# Fitting an antibody to an acidic face of an acyl carrier protein

A surface crowded with carboxylates is awkward to bind. Each acidic group that gives up its water needs another polar partner, and the nonpolar surface available for packing lies scattered among the charges. An antibody Fv faced this problem on an acyl carrier protein from Actinomycetes, at a site made of helices and a loop rich in glutamate and aspartate.

Target sequence: MRTEHTNVSDHTAALIEIWCEVLEEADLDETSDLFENGATSLDVLKIVARVYDVLGVDLRPREVFTHASPQSLLAYIETSHA

Starting antibody: VH: QVQLQESGPGLVKPSETLSLTCTVSGFSISVHSLHWVRQAPGKGLEWLGVIYGGGKTFYNTPFTSRLTISVDTSKNQFSLKLSSVTAADTAVYYCARFRHYRPGHWGQGTLVTVSS VL: EIVLTQSPDFQSVTPKEKVTITCRASQSVSNNLHWYQQKPDQSPKLLIKHATTLLSGIPSRFSGSGSGTDFTLTINSLEAEDAATYYCQQTKKWPLTFGQGTKLEIK

Computed backbone of the complex, before any changes:
């Protein structure tokens, strides 16, 4: 049993870390759009996998295509995946 | 609260492998990246590399052949291995989180001396 | 690799004076430039992120300015506790790099 704590700001930070890892960029933020930052279809699949690993949310690729920034995806998740 | 603590041998012989561990608490290592930085005595800060929660690493160019950064999720620990060390690798080694929305967290640092 | 060059390397200063430290990047880092303070035998401490944003708990006498390639850290009324080494860091491109440091001493 670990002492980890997850909250909204932690989830935002987690998504930013995922974006940076997948896009290979050092310093992105919560507004960084995948496609404005050169993401490919393969990168979207990597995002889906990492989001599942980190947040336990099973996203379809279309949901990431539609909500392509950390803040927009988190907002979508919070309203659609209770 | 977030805490980082470096540990490992303080003395390493030339040509051997320097091995350090960063034990973390207060955050999930599967979520957040961790950086290694070193500082030779009386010298400046030198970024060594980073590992992300998904396991991807980026290393500073001089170290690409000698440096391995890894994670052990079962122990909530990050590791650094630097092979074929020389006296030039004598330094204080830090593990650190760089945070753009609040203060970053650095370990206290651990001195590693490379000497016969 | 982006090289960061700080000026000066060393400065001996009197309390209450204004101190200016510069950092020049070999290519644009936009605002992805950060300032650290390191006191003897301590870990580095982030003062300013993204060129101009002062971290919570950092005294208001510290300020940062600049964008692109030319950046400045200013201490408007130096206090004795500000004696330290200051580093700039860029996070725009891999590998991350630090400036060589600027050491401030009292008197």
């Amino acid at each position: 049993m670990r002492t980890e704590h997850t909250n909204v700001s932690d989830h935002t930070a987690a998504l930013i870390e995922i974006w940076c890892e997948v896009l290979e960029e050092a310093d992105l933020d919560e507004t960084s759009d995948l496609f404005e930052n050169g993401a490919t279809s393969l990168d979207v699949l990597k995002i889906v996998a990492r989001v599942y690993d980190v947040l336990g949310v099973d996203l379809r690729p279309r949901e990431v295509f539609t909500h392509a920034s950390p803040q927009s995806l988190l907002a979508y998740i919070e309203t659609s995946h209770a | 609260q977030v805490q980082l603590q470096e540990s490992g041998p303080g003395l390493v012989k030339p040509s051997e492998t320097l091995s350090l561990t960063c034990t973390v608490s207060g955050f999930s290592i599967s979520v957040h990246s961790l950086h290694w930085v070193r500082q030779a005595p009386g010298k400046g800060l030198e970024w060594l590399g980073v590992i992300y929660g998904g396991g991807k690493t980026f290393y500073n160019t001089p170290f690409t052949s000698r440096l391995t950064i890894s994670v052990d999720t079962s122990k909530n620990q990050f590791s650094l291995k630097l092979s074929s060390v020389t006296a030039a690798d004598t330094a204080v080694y830090y593990c650190a989180r760089f945070r753009h929305y609040r203060p970053g967290h650095w370990g206290q640092g651990t001195l590693v001396t490379v000497s016969s | 690799e982006i090289v960061l060059t700080q000026s000066p390397d060393f400065q001996s200063v009197t309390p209450k004076e204004k101190v200016t430290i510069t950092c020049r990047a070999s290519q644009s880092v936009s605002n992805n430039l950060h300032w650290y303070q390191q006191k003897p035998d301590q870990s580095p401490k982030l003062l300013i992120k993204h060129a101009t944003t002062l971290l919570s708990g950092i005294p208001s006498r510290f300020s940062g300015s600049g964008s692109g390639t030319d950046f400045t850290l200013t201490i408007n009324s130096l206090e004795a506790e500000d004696a330290a080494t200051y580093y700039c860091q860029q996070t725009k491109k891999w590998p991350l790099t630090f400036g060589q440091g600027t050491k401030l001493e009292i008197k």

The structures and binding effects described here were all predictions, and they may be mistaken. Residues are numbered sequentially along each chain, not by an antibody convention. Each trial was built on and compared with the template, meaning the best design up to that point.

## Trial 1: Heavy-chain 28 and light-chain 94

The substitutions were S to D at heavy-chain position 28 and W to Q at light-chain position 94. The serine had no steady target contact, while the tryptophan lay against target E25 and A26 and hydrogen-bonded to the backbone of E24.

The variant ranked far worse. No reliable bound arrangement emerged, so its contacts could not be read. Losing the aromatic ring or adding negative charge could each have contributed.

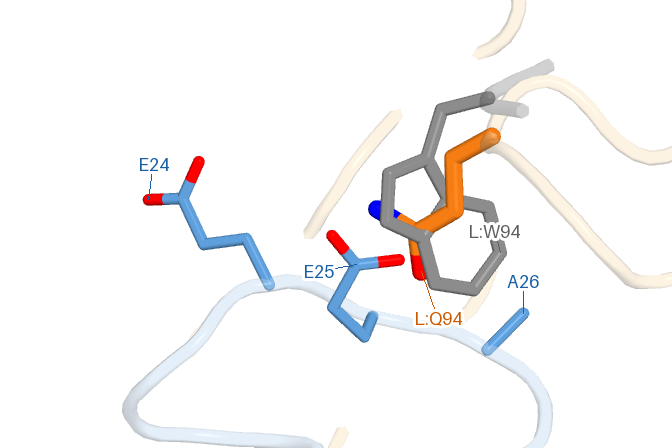
Light-chain W to Q at position 94, with the old side chain in gray, the new one in orange and target E24, E25 and A26 in blue. Here and below, any dashes link polar atoms that lie close in one sampled model; the discussion ignores those that don't recur across predictions.

## Trial 2: Heavy-chain 52

Y to F at heavy-chain position 52 removed the hydroxyl from a ring that rested on target C20 and E21.

By the model, this design was more likely to bind, and it became the template. The phenylalanine touched the same residues, so contacts alone did not explain the gain. Perhaps the hydroxyl had been partly buried without a partner.

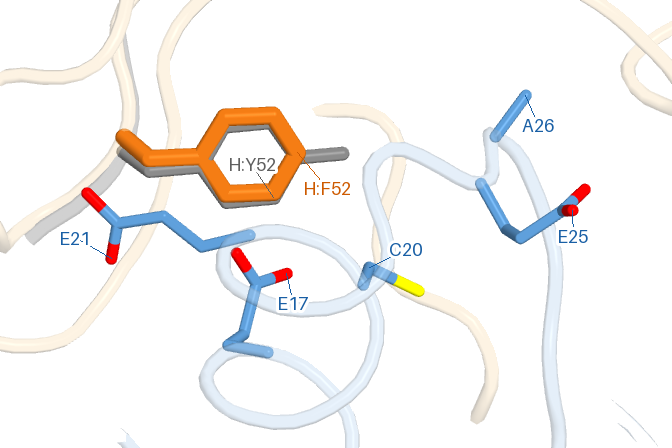
Heavy-chain Y to F at position 52, beside target E17, C20 and E21.

## Trial 3: Heavy-chain 54

Heavy-chain G54 hydrogen-bonded through its backbone to target E21. The substitution was G to R at position 54.

The predicted loss was large. The arginine formed a salt bridge with target D53 but also pressed against the positive R50, and heavy-chain G55 and K56 lost the bonds from their backbones to E21. Repulsion and a disturbed loop probably outweighed the new ion pair.

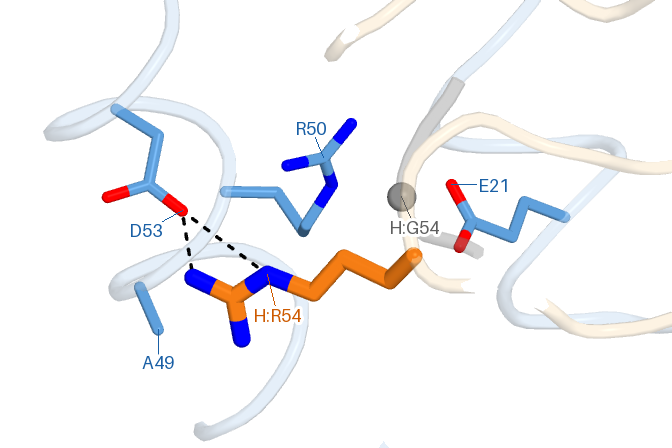
Heavy-chain G to R at position 54, with target E21, R50 and D53.

## Trial 4: Heavy-chain 102 and light-chain 94

R to D at heavy-chain position 102 came with W to F at light-chain position 94. The arginine had formed a salt bridge with target D10, and the tryptophan had contacted target E24, E25 and A26.

The pair ranked better and was carried forward. The aspartate had no steady target contact, while the phenylalanine kept the packing on E25 and A26 without the indole's hydrogen bond. Heavy-chain K56 also came near the like-charged target K46. These changes offered no clear reason for the gain, and neither substitution could be credited alone.

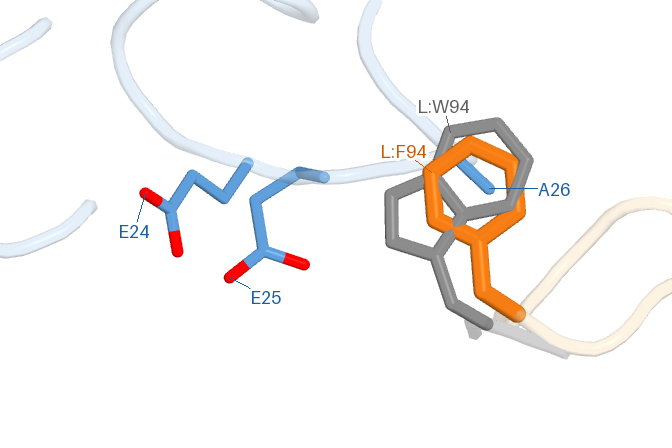
Light-chain W to F at position 94, beside target E24, E25 and A26.

## Trial 5: Heavy-chain 53

G to E at heavy-chain position 53 replaced a glycine that only grazed target E21 and R50.

The model judged this variant far less likely to bind. The glutamate paired with R50 but sat close to the negative E21. Backbone hydrogen bonds from heavy-chain S30 to R50 and from heavy-chain G55 to E21 disappeared, suggesting that the side chain's charge or bulk unsettled the local fit.

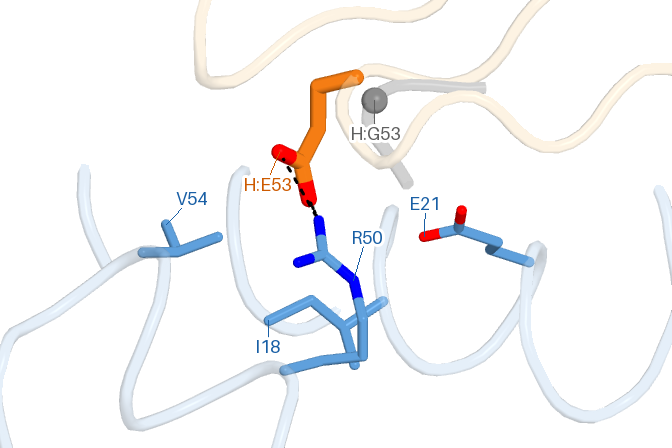
Heavy-chain G to E at position 53, among target I18, E21, R50 and V54.

## Trial 6: Heavy-chain 54 and light-chain 32

This trial combined G to W at heavy-chain position 54 with N to S at light-chain position 32. The glycine backbone had bonded to target E21, and the asparagine had touched and hydrogen-bonded to target D27.

A predicted gain made this the new template. The antibody shifted, and the tryptophan lay across target E17, I18, E21, R50 and V54, with a hydrogen bond to E21. Heavy-chain F52, F58 and H100 gained packing, while S30, V31 and G55 on that chain lost contacts. The serine kept the interactions with D27. The indole plausibly suited its partly nonpolar, partly charged patch, though this trial did not separate the substitutions.

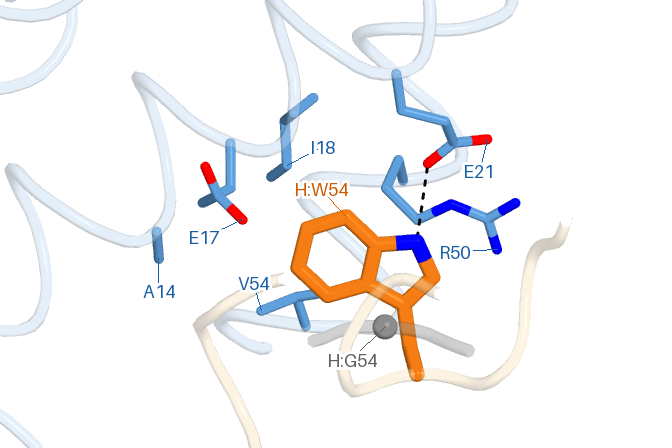
Heavy-chain G to W at position 54, with the old binder laid onto the new pose beside target E17, I18, E21, R50 and V54.

## Trial 7: Heavy-chain 54

W to A at heavy-chain position 54 put a methyl group in place of the side chain spanning target E17, I18, E21, R50 and V54.

The design ranked far worse. The pose moved again, leaving the alanine with packing on R50 and a backbone hydrogen bond to E21. Because light-chain S32 stayed, this comparison isolated the tryptophan's value, which likely came from its broad contact surface.

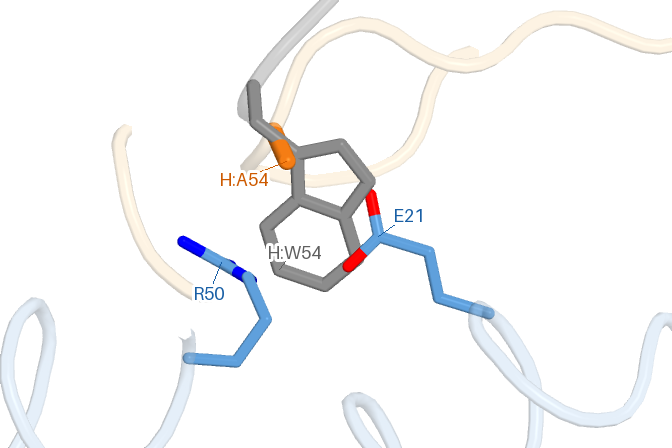
Heavy-chain W to A at position 54, with the old binder laid onto the new pose beside target E21 and R50.

## Trial 8: Light-chain 93

Light-chain K93 lay along target E25, formed a salt bridge with it and hydrogen-bonded to the backbone of L23. The substitution was K to I at position 93.

Binding became less likely, by the model. The isoleucine only brushed target E24 and E25, and light-chain F94 and L96 lost contacts with that loop, although some formed elsewhere. A hydrocarbon side chain presumably could not replace the lysine's charged amino group.

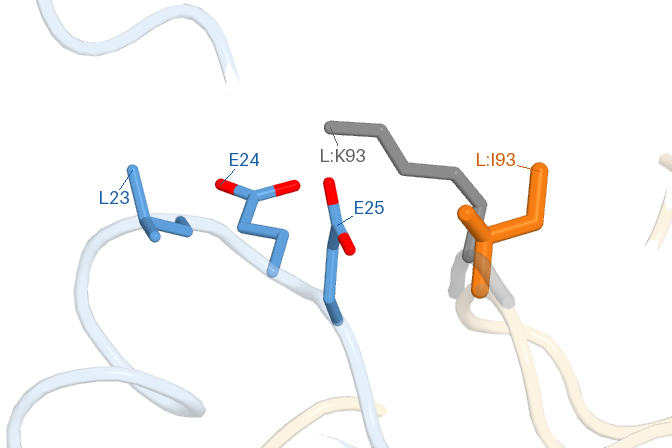
Light-chain K to I at position 93, near target L23, E24 and E25.

## Trial 9: Heavy-chain 52 and 101

The heavy chain received F to H at position 52 and Y to N at position 101. The phenylalanine had covered target E17, C20 and E21, and the tyrosine had hydrogen-bonded to target E30.

Together they brought a large predicted loss. The histidine still touched C20 and E21 and now hydrogen-bonded to E17, but the asparagine found no steady partner. Burying a more polar ring, losing the tyrosine's reach, or both may have been responsible.

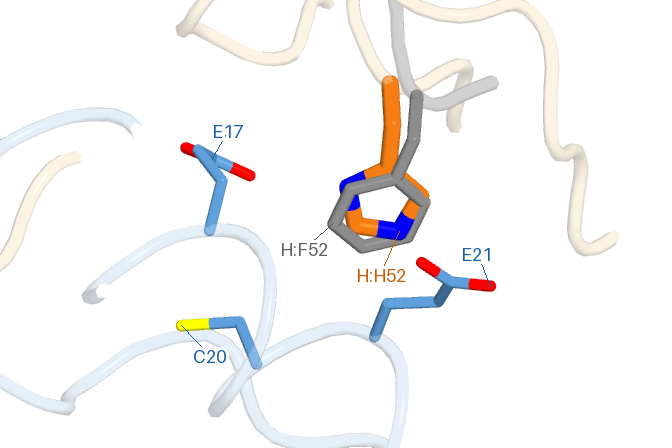
Heavy-chain F to H at position 52, with target E17, C20 and E21.

## Trial 10: Heavy-chain 31 and 52

V to L at position 31 accompanied F to I at position 52, both on the heavy chain. The valine had rested on target A14, and the phenylalanine on E17, C20 and E21.

This combination ranked far below the template. The leucine touched target D10 instead, the isoleucine reached only E21, and heavy-chain W54 and F58 lost their contacts with E21. A branched side chain may have supported these neighbors less well than a flat ring, but the leucine could have shared the blame.

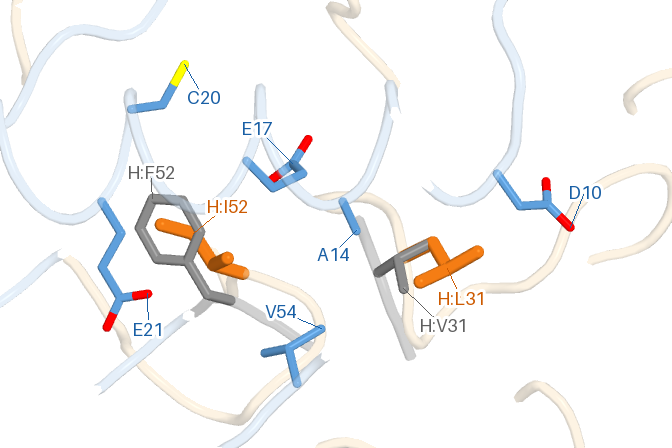
Heavy-chain V to L at position 31 and F to I at position 52, with target D10, A14, E17, C20 and E21.

## Trial 11: Heavy-chain 98 and light-chain 93

F to R at heavy-chain position 98 was paired with K to F at light-chain position 93. The old phenylalanine had skimmed target A26, while the lysine had engaged L23 and E25.

The result was far less likely to bind, by the model. The arginine made a salt bridge with target D27, and light-chain T91 gained a hydrogen bond there. The new phenylalanine touched E25 but made none of the lysine's polar bonds. That loss probably mattered, as in trial 8, and accommodating the arginine may have added a cost.

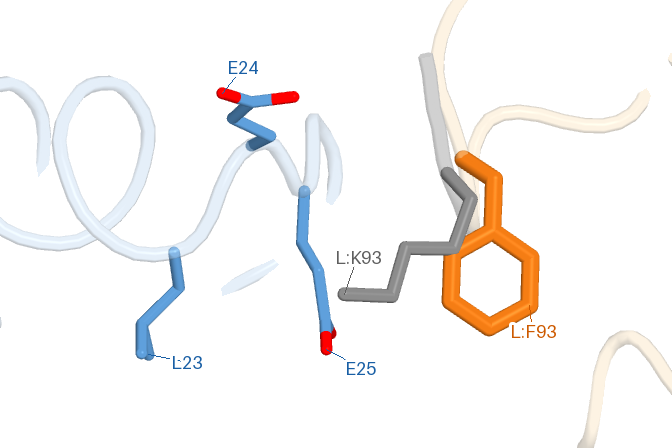
Light-chain K to F at position 93, beside target L23, E24 and E25.

## Trial 12: Heavy-chain 52 and 98

The heavy-chain substitutions were F to I at position 52 and F to W at position 98. The former ring had lain against target E17, C20 and E21, whereas the latter had scarcely reached A26.

A large predicted loss followed. The tryptophan packed against A26, but the isoleucine missed C20. Heavy-chain W54 lost its packing on E21, and light-chain K93 its bond to target L23. The resemblance to trial 10 pointed toward the isoleucine, although it was never tested alone.

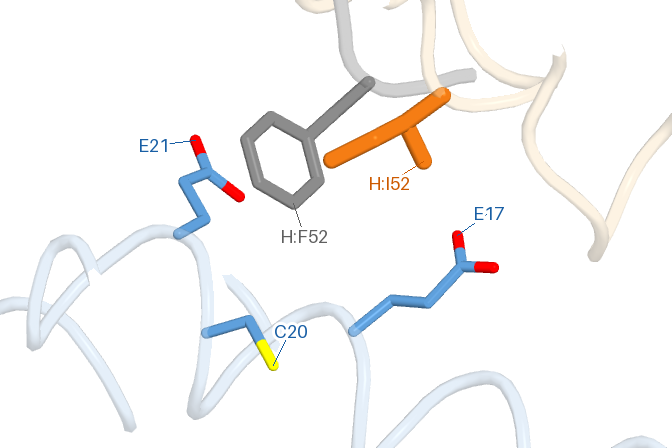
Heavy-chain F to I at position 52, near target E17, C20 and E21.

## Trial 13: Heavy-chain 33 and light-chain 32

S to T at heavy-chain position 33 came with S to R at light-chain position 32. The heavy-chain serine had hydrogen-bonded to target E17 through both backbone and side chain, and the light-chain serine had bonded to D27.

The variant ranked far worse. Although the arginine formed salt bridges with target D27 and D29, the threonine merely touched E17, and light-chain T91 lost its backbone bond to target A26. Depriving E17 of polar partners may have been costly, as may fitting in the bulky arginine.

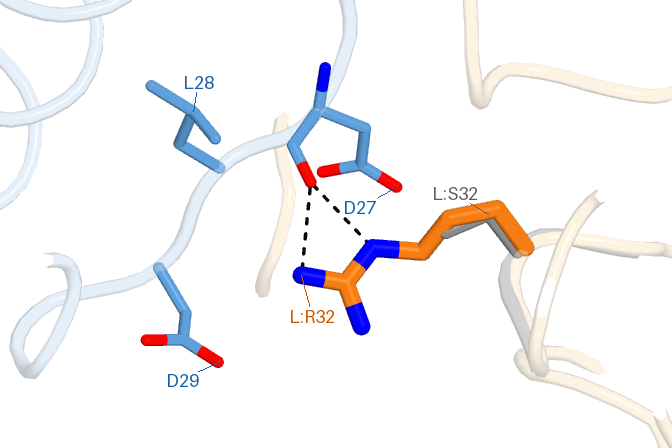
Light-chain S to R at position 32, with the old binder laid onto the new pose beside target D27, L28 and D29.

## Trial 14: Heavy-chain 32

H to T at heavy-chain position 32 changed a residue in only glancing contact with target A13 and E17.

The ranking was essentially unchanged, and the template stayed. The threonine lightly touched E17, consistent with neither side chain contributing much.

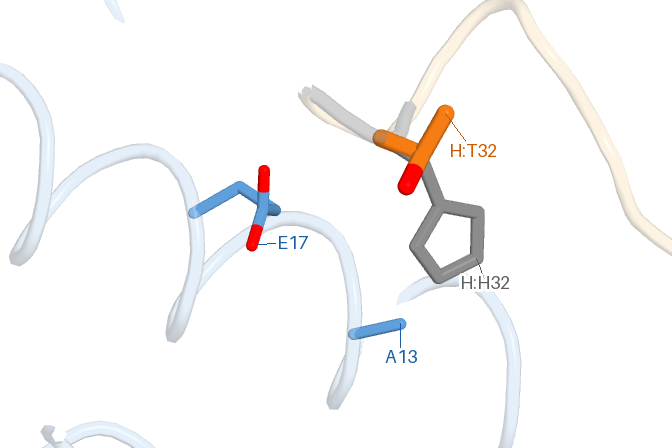
Heavy-chain H to T at position 32, with target A13 and E17.

## Trial 15: Light-chain 32 and 50

The light chain received S to H at position 32 and H to K at position 50. Both old residues had hydrogen-bonded to target D27.

This design ranked worse. The new histidine only grazed E25 and D27, while the lysine lay against D27 and bonded to its backbone. Heavy-chain H100 and Y101 lost hydrogen bonds to target D27 and E30, respectively. The added charge apparently did not make up for the disrupted network.

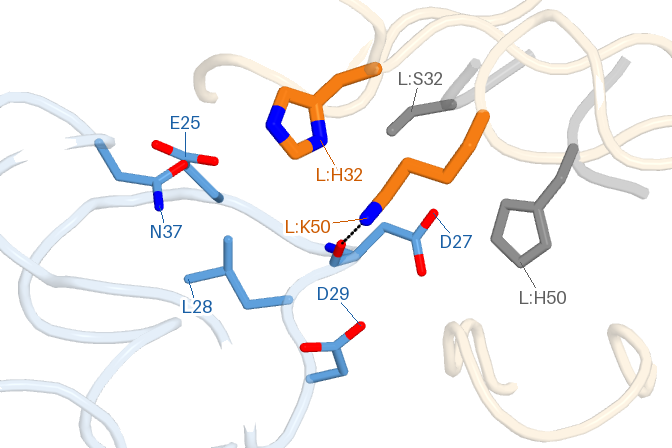
Light-chain S to H at position 32 and H to K at position 50, around target E25, D27, L28 and D29.

## Trial 16: Heavy-chain 31 and 100

V to I at position 31 and H to R at position 100 were made on the heavy chain. The valine had touched target A14. The histidine had lain along target D27, L28 and D29, hydrogen-bonding to both aspartates.

The model found no clear gain or loss, so the template was retained. The isoleucine added contact with target D10, and the arginine formed salt bridges with D27 and D29. These may have been an even trade for the histidine's bonds, or the substitutions may have offset each other.

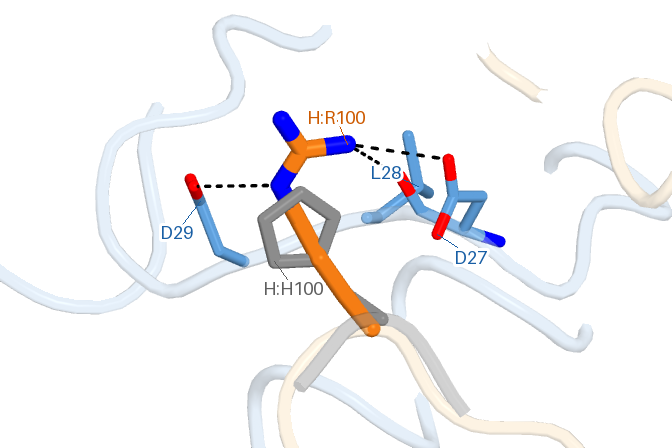
Heavy-chain H to R at position 100, beside target D27, L28 and D29.

## The best-ranked design

The design from trial 6 finished on top and ranked far better than the start. Its heavy chain carried Y to F at position 52, G to W at position 54 and R to D at position 102. Its light chain carried N to S at position 32 and W to F at position 94.

Final antibody: VH: QVQLQESGPGLVKPSETLSLTCTVSGFSISVHSLHWVRQAPGKGLEWLGVIFGWGKTFYNTPFTSRLTISVDTSKNQFSLKLSSVTAADTAVYYCARFRHYDPGHWGQGTLVTVSS VL: EIVLTQSPDFQSVTPKEKVTITCRASQSVSNSLHWYQQKPDQSPKLLIKHATTLLSGIPSRFSGSGSGTDFTLTINSLEAEDAATYYCQQTKKFPLTFGQGTKLEIK

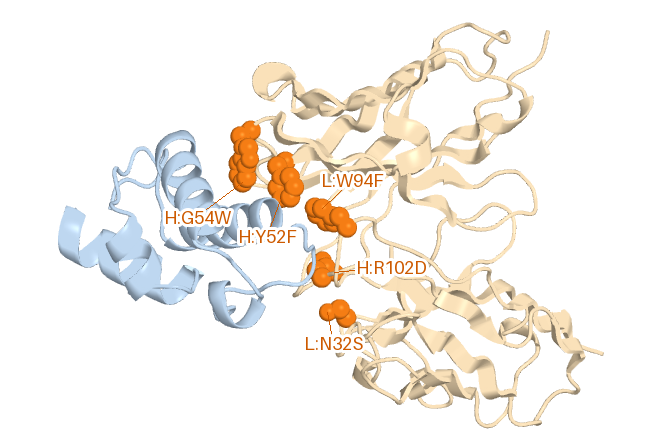
The whole final complex, with the target in pale blue, the antibody in pale orange and side chains that differ from the start as orange spheres.

## What this target wants from a binder

On the target's helices, the predictions favored aromatic packing: phenylalanine at heavy-chain 52 against E17, C20 and E21, and tryptophan at heavy-chain 54 extending to I18, R50 and V54. Nearby, the small heavy-chain S33 supplied hydrogen bonds to target E17.

Along the acidic loop, they favored well-placed polar groups. The clearest case was lysine at light-chain 93, paired with target E25. Light-chain S32 and H50 and heavy-chain H100 surrounded target D27, heavy-chain Y101 reached E30, and light-chain F94 covered E24 to A26, though none of these positions was tested alone.

The predictions argued against charged residues at heavy-chain 53 or 54, shrinking W54, and a nonpolar residue at light-chain 93. Less directly, they disfavored polar or branched replacements for heavy-chain F52. Acidic as the site was, no variant whose new side chain made a salt bridge ranked better, so the favored approach was to add close packing while preserving the hydrogen bonds around target E17 and D27.